Target, a DUF721 domain-containing protein from Flavobacteriales: MRSQEKSIGEILKLMTREYGMELKLLQAQAIDAWYSEVPPVFKEHISEVFMLERKLIVRLDDDVLRHELHYHRSTLVERINGHLDRPLVQEIILK

Starting nanobody, numbered sequentially along the chain: QVQLVEYGGGSVQAGGYLRLSCVASGSVSSIVSTGWYRQAPGKERELVASIIRGLEPAYADSVKGRFTISRDNAKNTVYLQMNSLKPEDTAVYYCAAFPGGRGAGSYWGQGTQVTVSS

The predicted pose of the binder on its target:
Amino acid sequence: MRSQEKSIGEILKLMTREYGMELKLLQAQAIDAWYSEVPPVFKEHISEVFMLERKLIVRLDDDVLRHELHYHRSTLVERINGHLDRPLVQEIILK
Amino acid sequence: QVQLVEYGGGSVQAGGYLRLSCVASGSVSSIVSTGWYRQAPGKERELVASIIRGLEPAYADSVKGRFTISRDNAKNTVYLQMNSLKPEDTAVYYCAAFPGGRGAGSYWGQGTQVTVSS
Repeated sequence: MRSQEKSIGEILKLMTREYGMELKLLQAQAIDAWYSEVPPVFKEHISEVFMLERKLIVRLDDDVLRHELHYHRSTLVERINGHLDRPLVQEIILK
Repeated sequence: QVQLVEYGGGSVQAGGYLRLSCVASGSVSSIVSTGWYRQAPGKERELVASIIRGLEPAYADSVKGRFTISRDNAKNTVYLQMNSLKPEDTAVYYCAAFPGGRGAGSYWGQGTQVTVSS
């Protein structure tokens, strides 16, 4: 076998690594989109924003802000996904 | 830093209408969201309508199509137009604004009574 040929196992590893990198990039872009879509002052009241698979998790320190954002979740999902090369976010979970 | 006062409550018959006002004073330029809440006797306070800067207004299902929230930036006032009122809309209505100042959380008004009789 020549050194340029790759086993099926090696090809699967490369594809898995590239998929994982693409997912991480889209997840980072989703977080950036979140901050571009909400008023900038919200940053002072957000302790955590991260992606878990296709869920955007946002931890807030104010009950009124959390409750009101809950009613705007569908709009924000649509707008965030509009920033991405392909839609990623299925739901926003407010904690 | 921010003070909120509700106006416009009162008694009406079913099918009637009222317009509530939430007038903000103080550090009002920092306010980015305002919501109307209500609390009926023996029940938990619930959000009725919300306006967040840059987003479309959002409503509780129980009031969609009947209530409209709007904002007049020149008067620092948020309105709740309540049409086709029902006895189950009877509650104390509160407005809340976020944020109420630098580093501060939300602020609440004192509330205004709405009573809808059959």

All structures and binding outcomes here were computed, not measured.

The first mutant was P57A, at a CDR2 proline that only grazed the target's H72. Predicted affinity decreased relative to the starting design, which remained the incumbent. The alanine still grazed H72, but the binder's A96 lost contact with target V64, and its S106 lost a backbone hydrogen bond to target D62. The proline may have helped hold the binder's shape.

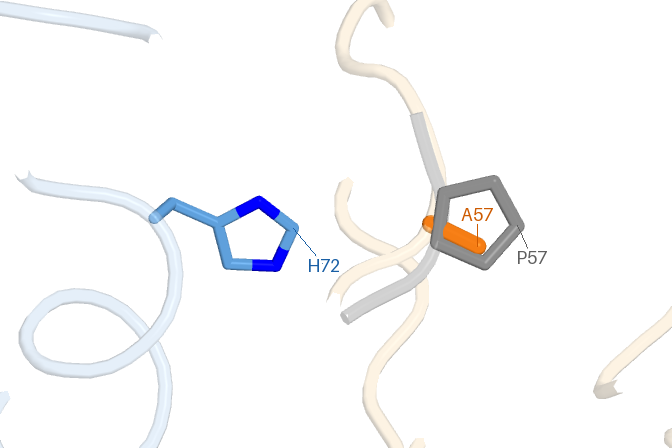
P57A beside target H72, with the old side chain in gray, the new one in orange and target residues in blue. Only one of the repeated predictions is pictured each time, with dashes for its possible hydrogen bonds; a bond that most other predictions lack is treated as absent in the text.

S33Y replaced a CDR1 serine that hydrogen-bonded to the target's E68. The mutation greatly weakened predicted binding and was dropped. No reliable binding pose emerged, probably because a tyrosine ring needed more room than this site offered.

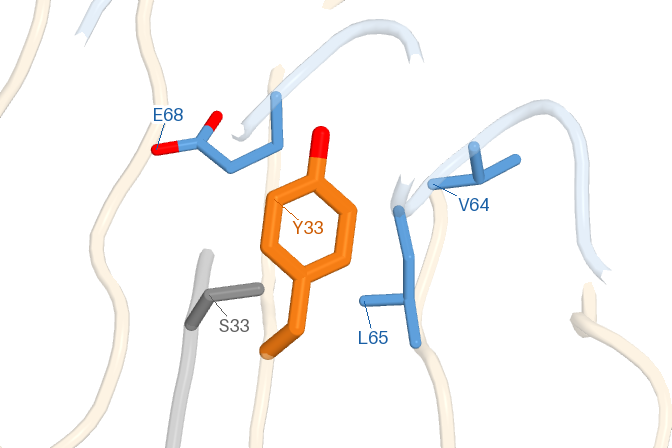
S33Y with target V64, L65 and E68.

F98N changed the CDR3 phenylalanine that rested against target F42, H45, D62 and L65. The modelled interaction lost much of its strength against the incumbent, and the binder could not be placed with confidence. A small polar amide was presumably a poor substitute for a ring covering the greasy F42 and L65.

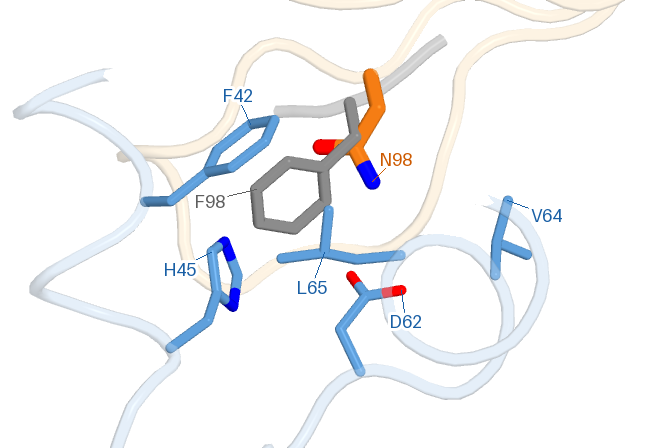
F98N with target F42, H45, D62, V64 and L65.

G35R altered a CDR1 glycine whose backbone hydrogen-bonded to target E68. The predicted effect was strongly unfavorable, and the pose became uncertain. Arginine can pair with glutamate, but a backbone this close to the target likely left no space for a long side chain.

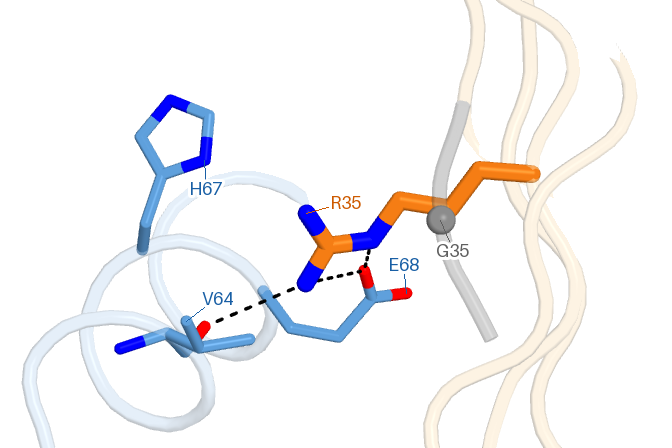
G35R with target V64, H67 and E68.

L55G removed a CDR2 side chain that lay against the target's helical residues H72, L76 and R79. Computed affinity fell far below the incumbent's, with no dependable pose. Glycine would have both uncovered this patch and loosened the loop, and either could account for the loss.

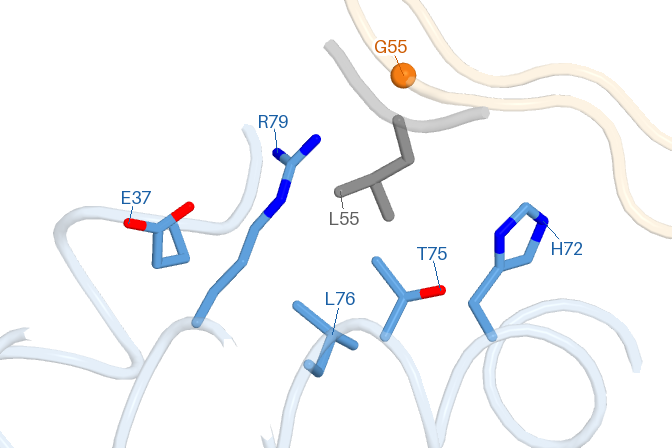
L55G, laid onto the incumbent's pose, with target E37, H72, T75, L76 and R79.

Next door, G54E replaced a glycine whose backbone hydrogen-bonded to target R79. It weakened predicted binding and was not kept. The placement was uncertain, so no salt bridge to R79 could be established. The CDR2 turn may have needed a backbone shape that glycine adopts most easily.

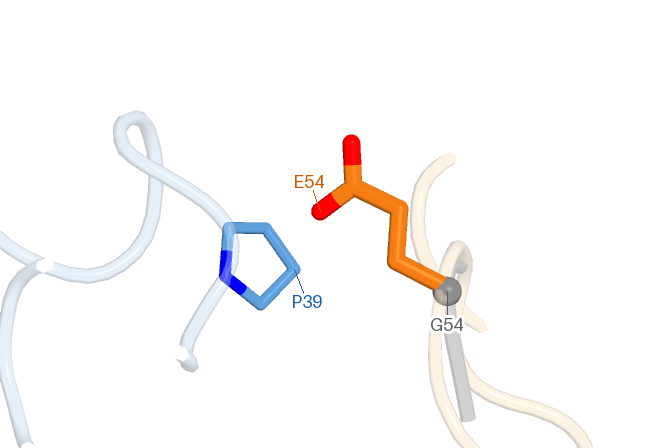
G54E beside target P39.

S33A returned to the CDR1 serine that hydrogen-bonded to target E68. The modelled interaction gained strength, and this mutant became the incumbent. Alanine only brushed E68, so the hydroxyl was evidently dispensable, perhaps because the binder's G35, Y37 and S50 already supplied hydrogen bonds to that glutamate. Together with S33Y, this suggested that small size mattered more here than polarity.

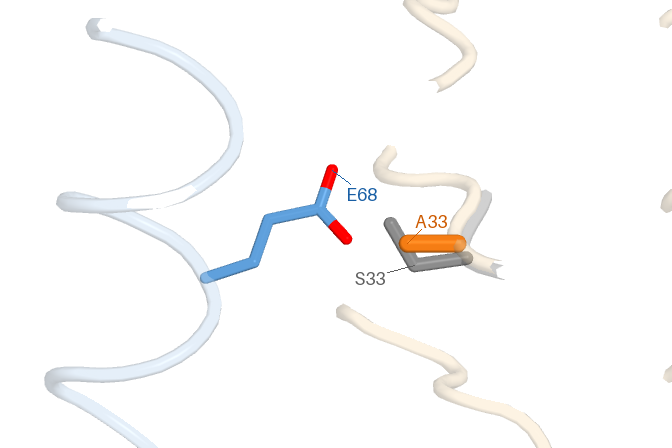
S33A beside target E68.

F98S+P99F changed both the CDR3 ring lying on target F42, H45, D62 and L65 and the adjacent proline, which by then barely reached target V41. The predicted effect was unfavorable, and the pair was discarded. S98 hydrogen-bonded to target D62 and touched V64, while the backbones of F99 and binder G101 bonded to target H45 and E44, respectively. However, the binder's V32 and I52 came off target P39, and its A60 came off Y71. The new polar contacts apparently did not repay the lost packing, though neither mutation could be blamed alone.

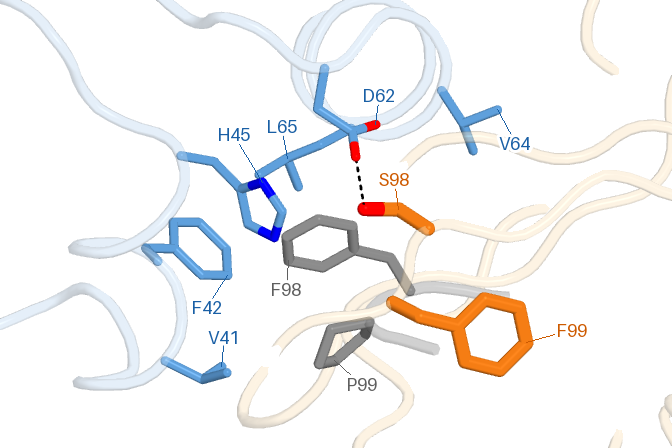
F98S+P99F with target V41, F42, H45, D62, V64 and L65.

T34I replaced a CDR1 threonine in marginal contact with target E68. Predicted affinity decreased relative to the incumbent. Isoleucine stayed just as marginal, and the binder's G101 gained a backbone hydrogen bond to target H45. In the framework, L47 lost a backbone hydrogen bond to target Y71, and in CDR3, A96 lost its contact with target V64. The larger side chain may have shifted how the binder sat.

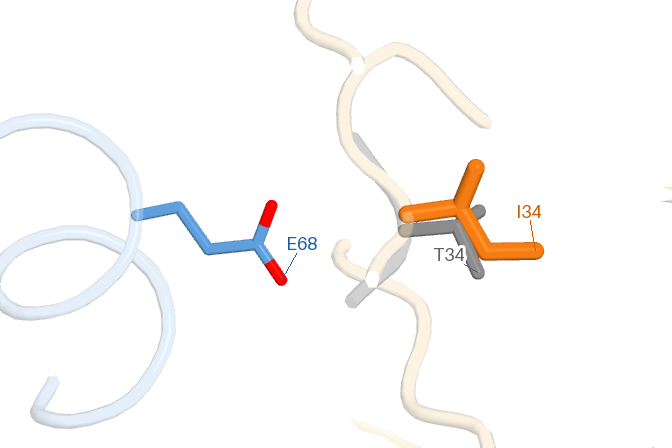
T34I beside target E68.

R53T, in CDR2, exchanged an arginine that only skimmed target P39. It left predicted binding about as it was, and the incumbent stayed. Threonine skimmed P39 too, suggesting that neither the length nor the charge of the arginine contributed much.

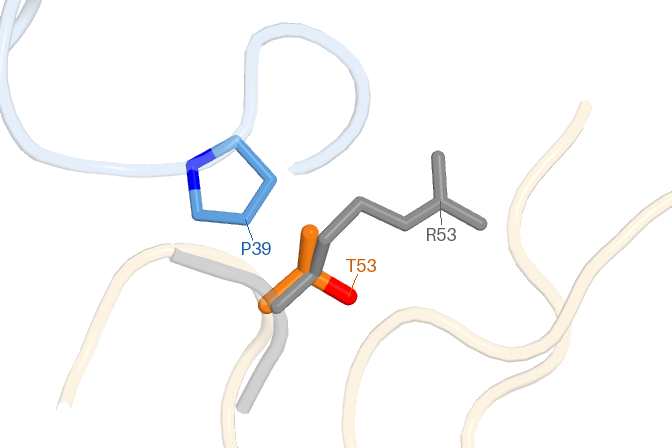
R53T beside target P39.

F98Q put glutamine in place of the CDR3 ring that contacted target F42, H45, D62 and L65. The modelled interaction was far weaker than the incumbent's, and no trustworthy pose was found. A longer amide served no better than asparagine, which pointed to a need for nonpolar bulk.

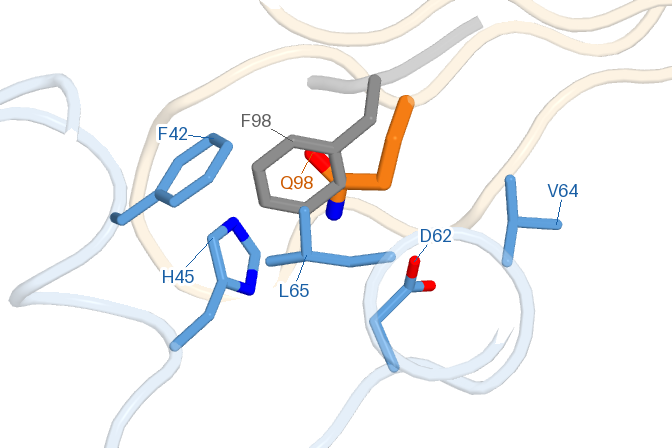
F98Q with target F42, H45, D62, V64 and L65.

P99L changed only the CDR3 proline at the fringe of target V41. Its predicted effect was essentially null, and it was not carried forward. Leucine made no lasting contact with the target, so this position seemed peripheral. That hinted, without proving it, that F98S had been the costly half of F98S+P99F.

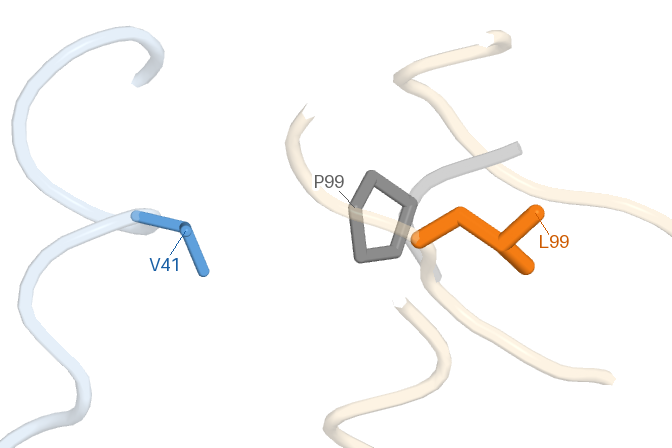
P99L beside target V41.

T34M revisited the CDR1 threonine that lightly touched target E68. Computed affinity dropped sharply against the incumbent. Methionine also hardly touched E68, and the binder's G101 again bonded to target H45 through its backbone. The L47 and A96 contacts lost with T34I were lost again, and the binder's A60 also left target Y71. Both larger, nonpolar replacements thus seemed to disturb the fit indirectly.

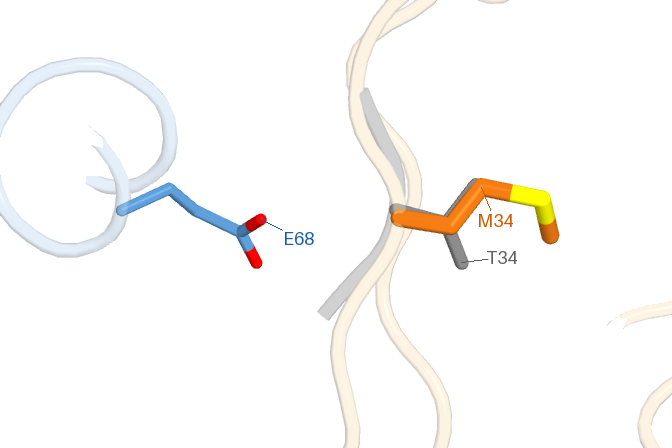
T34M beside target E68.

I52Y+L55Y changed two CDR2 residues: I52 nestled among target P39, F42, E68, L69 and H72, while L55 covered H72, L76 and R79. The pair greatly weakened predicted binding and was dropped. The pose was unreliable. Tyrosine may have been too bulky for a surface fitted by branched aliphatic side chains, but the two mutations were not tested separately.

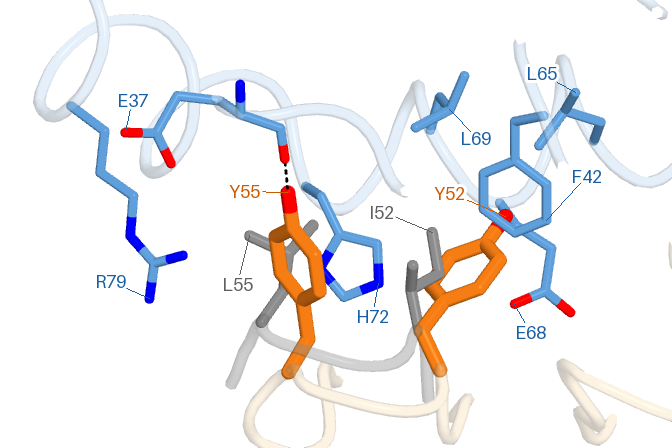
I52Y+L55Y with target E37, F42, L65, E68, L69, H72 and R79.

V32P+E56D combined a mutation in CDR1, where valine sat against target P39, V41 and F42, with one in CDR2, where the glutamate's backbone hydrogen-bonded to target H72. The modelled interaction gained strength, and the mutant took over as the incumbent. Both new residues kept their predecessors' contacts. Elsewhere, the binder's T34 gained a backbone hydrogen bond to target E68, and its G101 backbone bonded to target H45 and to the backbone of V41. Proline may have steadied CDR1 while preserving a nonpolar contact, but the gain could not be assigned to either mutation.

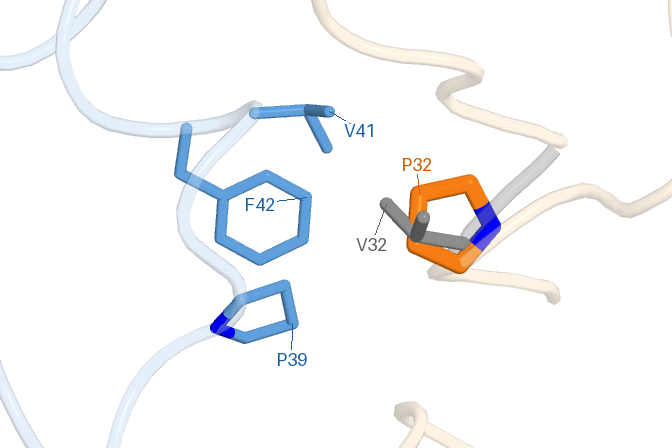
The V32P mutation of V32P+E56D, with target P39, V41 and F42.

G103S changed a CDR3 glycine that had no persistent contact with the target. The predicted effect was about null, and the incumbent was retained. The serine's backbone hydrogen-bonded to target H45, while the binder's T34 lost its backbone bond to target E68, so the gain and loss may have cancelled.

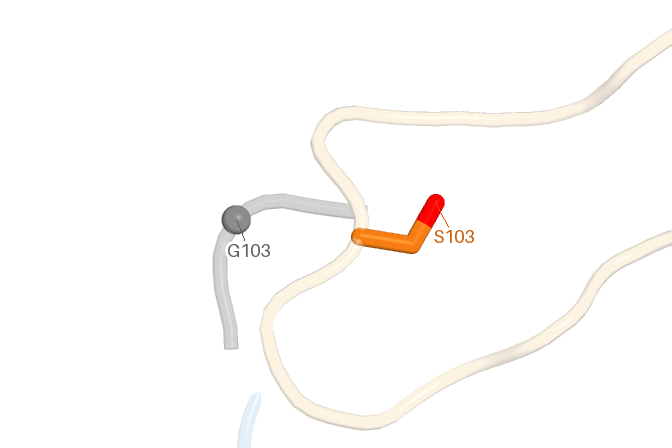
G103S, with no target residue near enough to be drawn.

The best design overall was V32P+S33A+E56D. It was predicted to bind far better than the starting nanobody, although its modelled interface was only moderately confident.

Final sequence: QVQLVEYGGGSVQAGGYLRLSCVASGSVSSIPATGWYRQAPGKERELVASIIRGLDPAYADSVKGRFTISRDNAKNTVYLQMNSLKPEDTAVYYCAAFPGGRGAGSYWGQGTQVTVSS

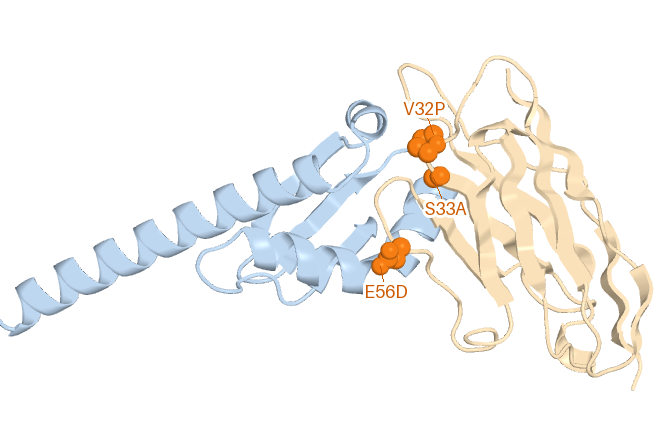
The final complex, with the target in pale blue, the binder in pale orange and the side chains that differ from the start as orange spheres.

For this mostly helical target surface, the predictions favored close nonpolar packing around a hydrogen-bonded glutamate. The target's E68 was bonded by the binder's Y37 and S50 and by the backbones of T34 and G35. Nearby, the preferred binder residues were small: alanine at 33, threonine at 34 and glycine at 35.

The packing came from binder F98 on target F42, H45 and L65, from I52 between target P39 and H72, and from L55 on target H72, L76 and R79. These sites appeared to want an aromatic ring at 98 and branched aliphatic side chains at 52 and 55. Binder P32, favored together with D56, covered target P39, V41 and F42. The binder's L47, A58 and A60 supported target Y71, and its A96, S106 and W108 met target V64, though none of these six was mutated.

The predictions also favored keeping the binder's G54 and P57, while positions 53, 99 and 103 tolerated the single mutations tried. They argued against added bulk at 33 to 35, polar residues at 98, glycine at 55, paired tyrosines at 52 and 55, and trading existing packing for new hydrogen bonds.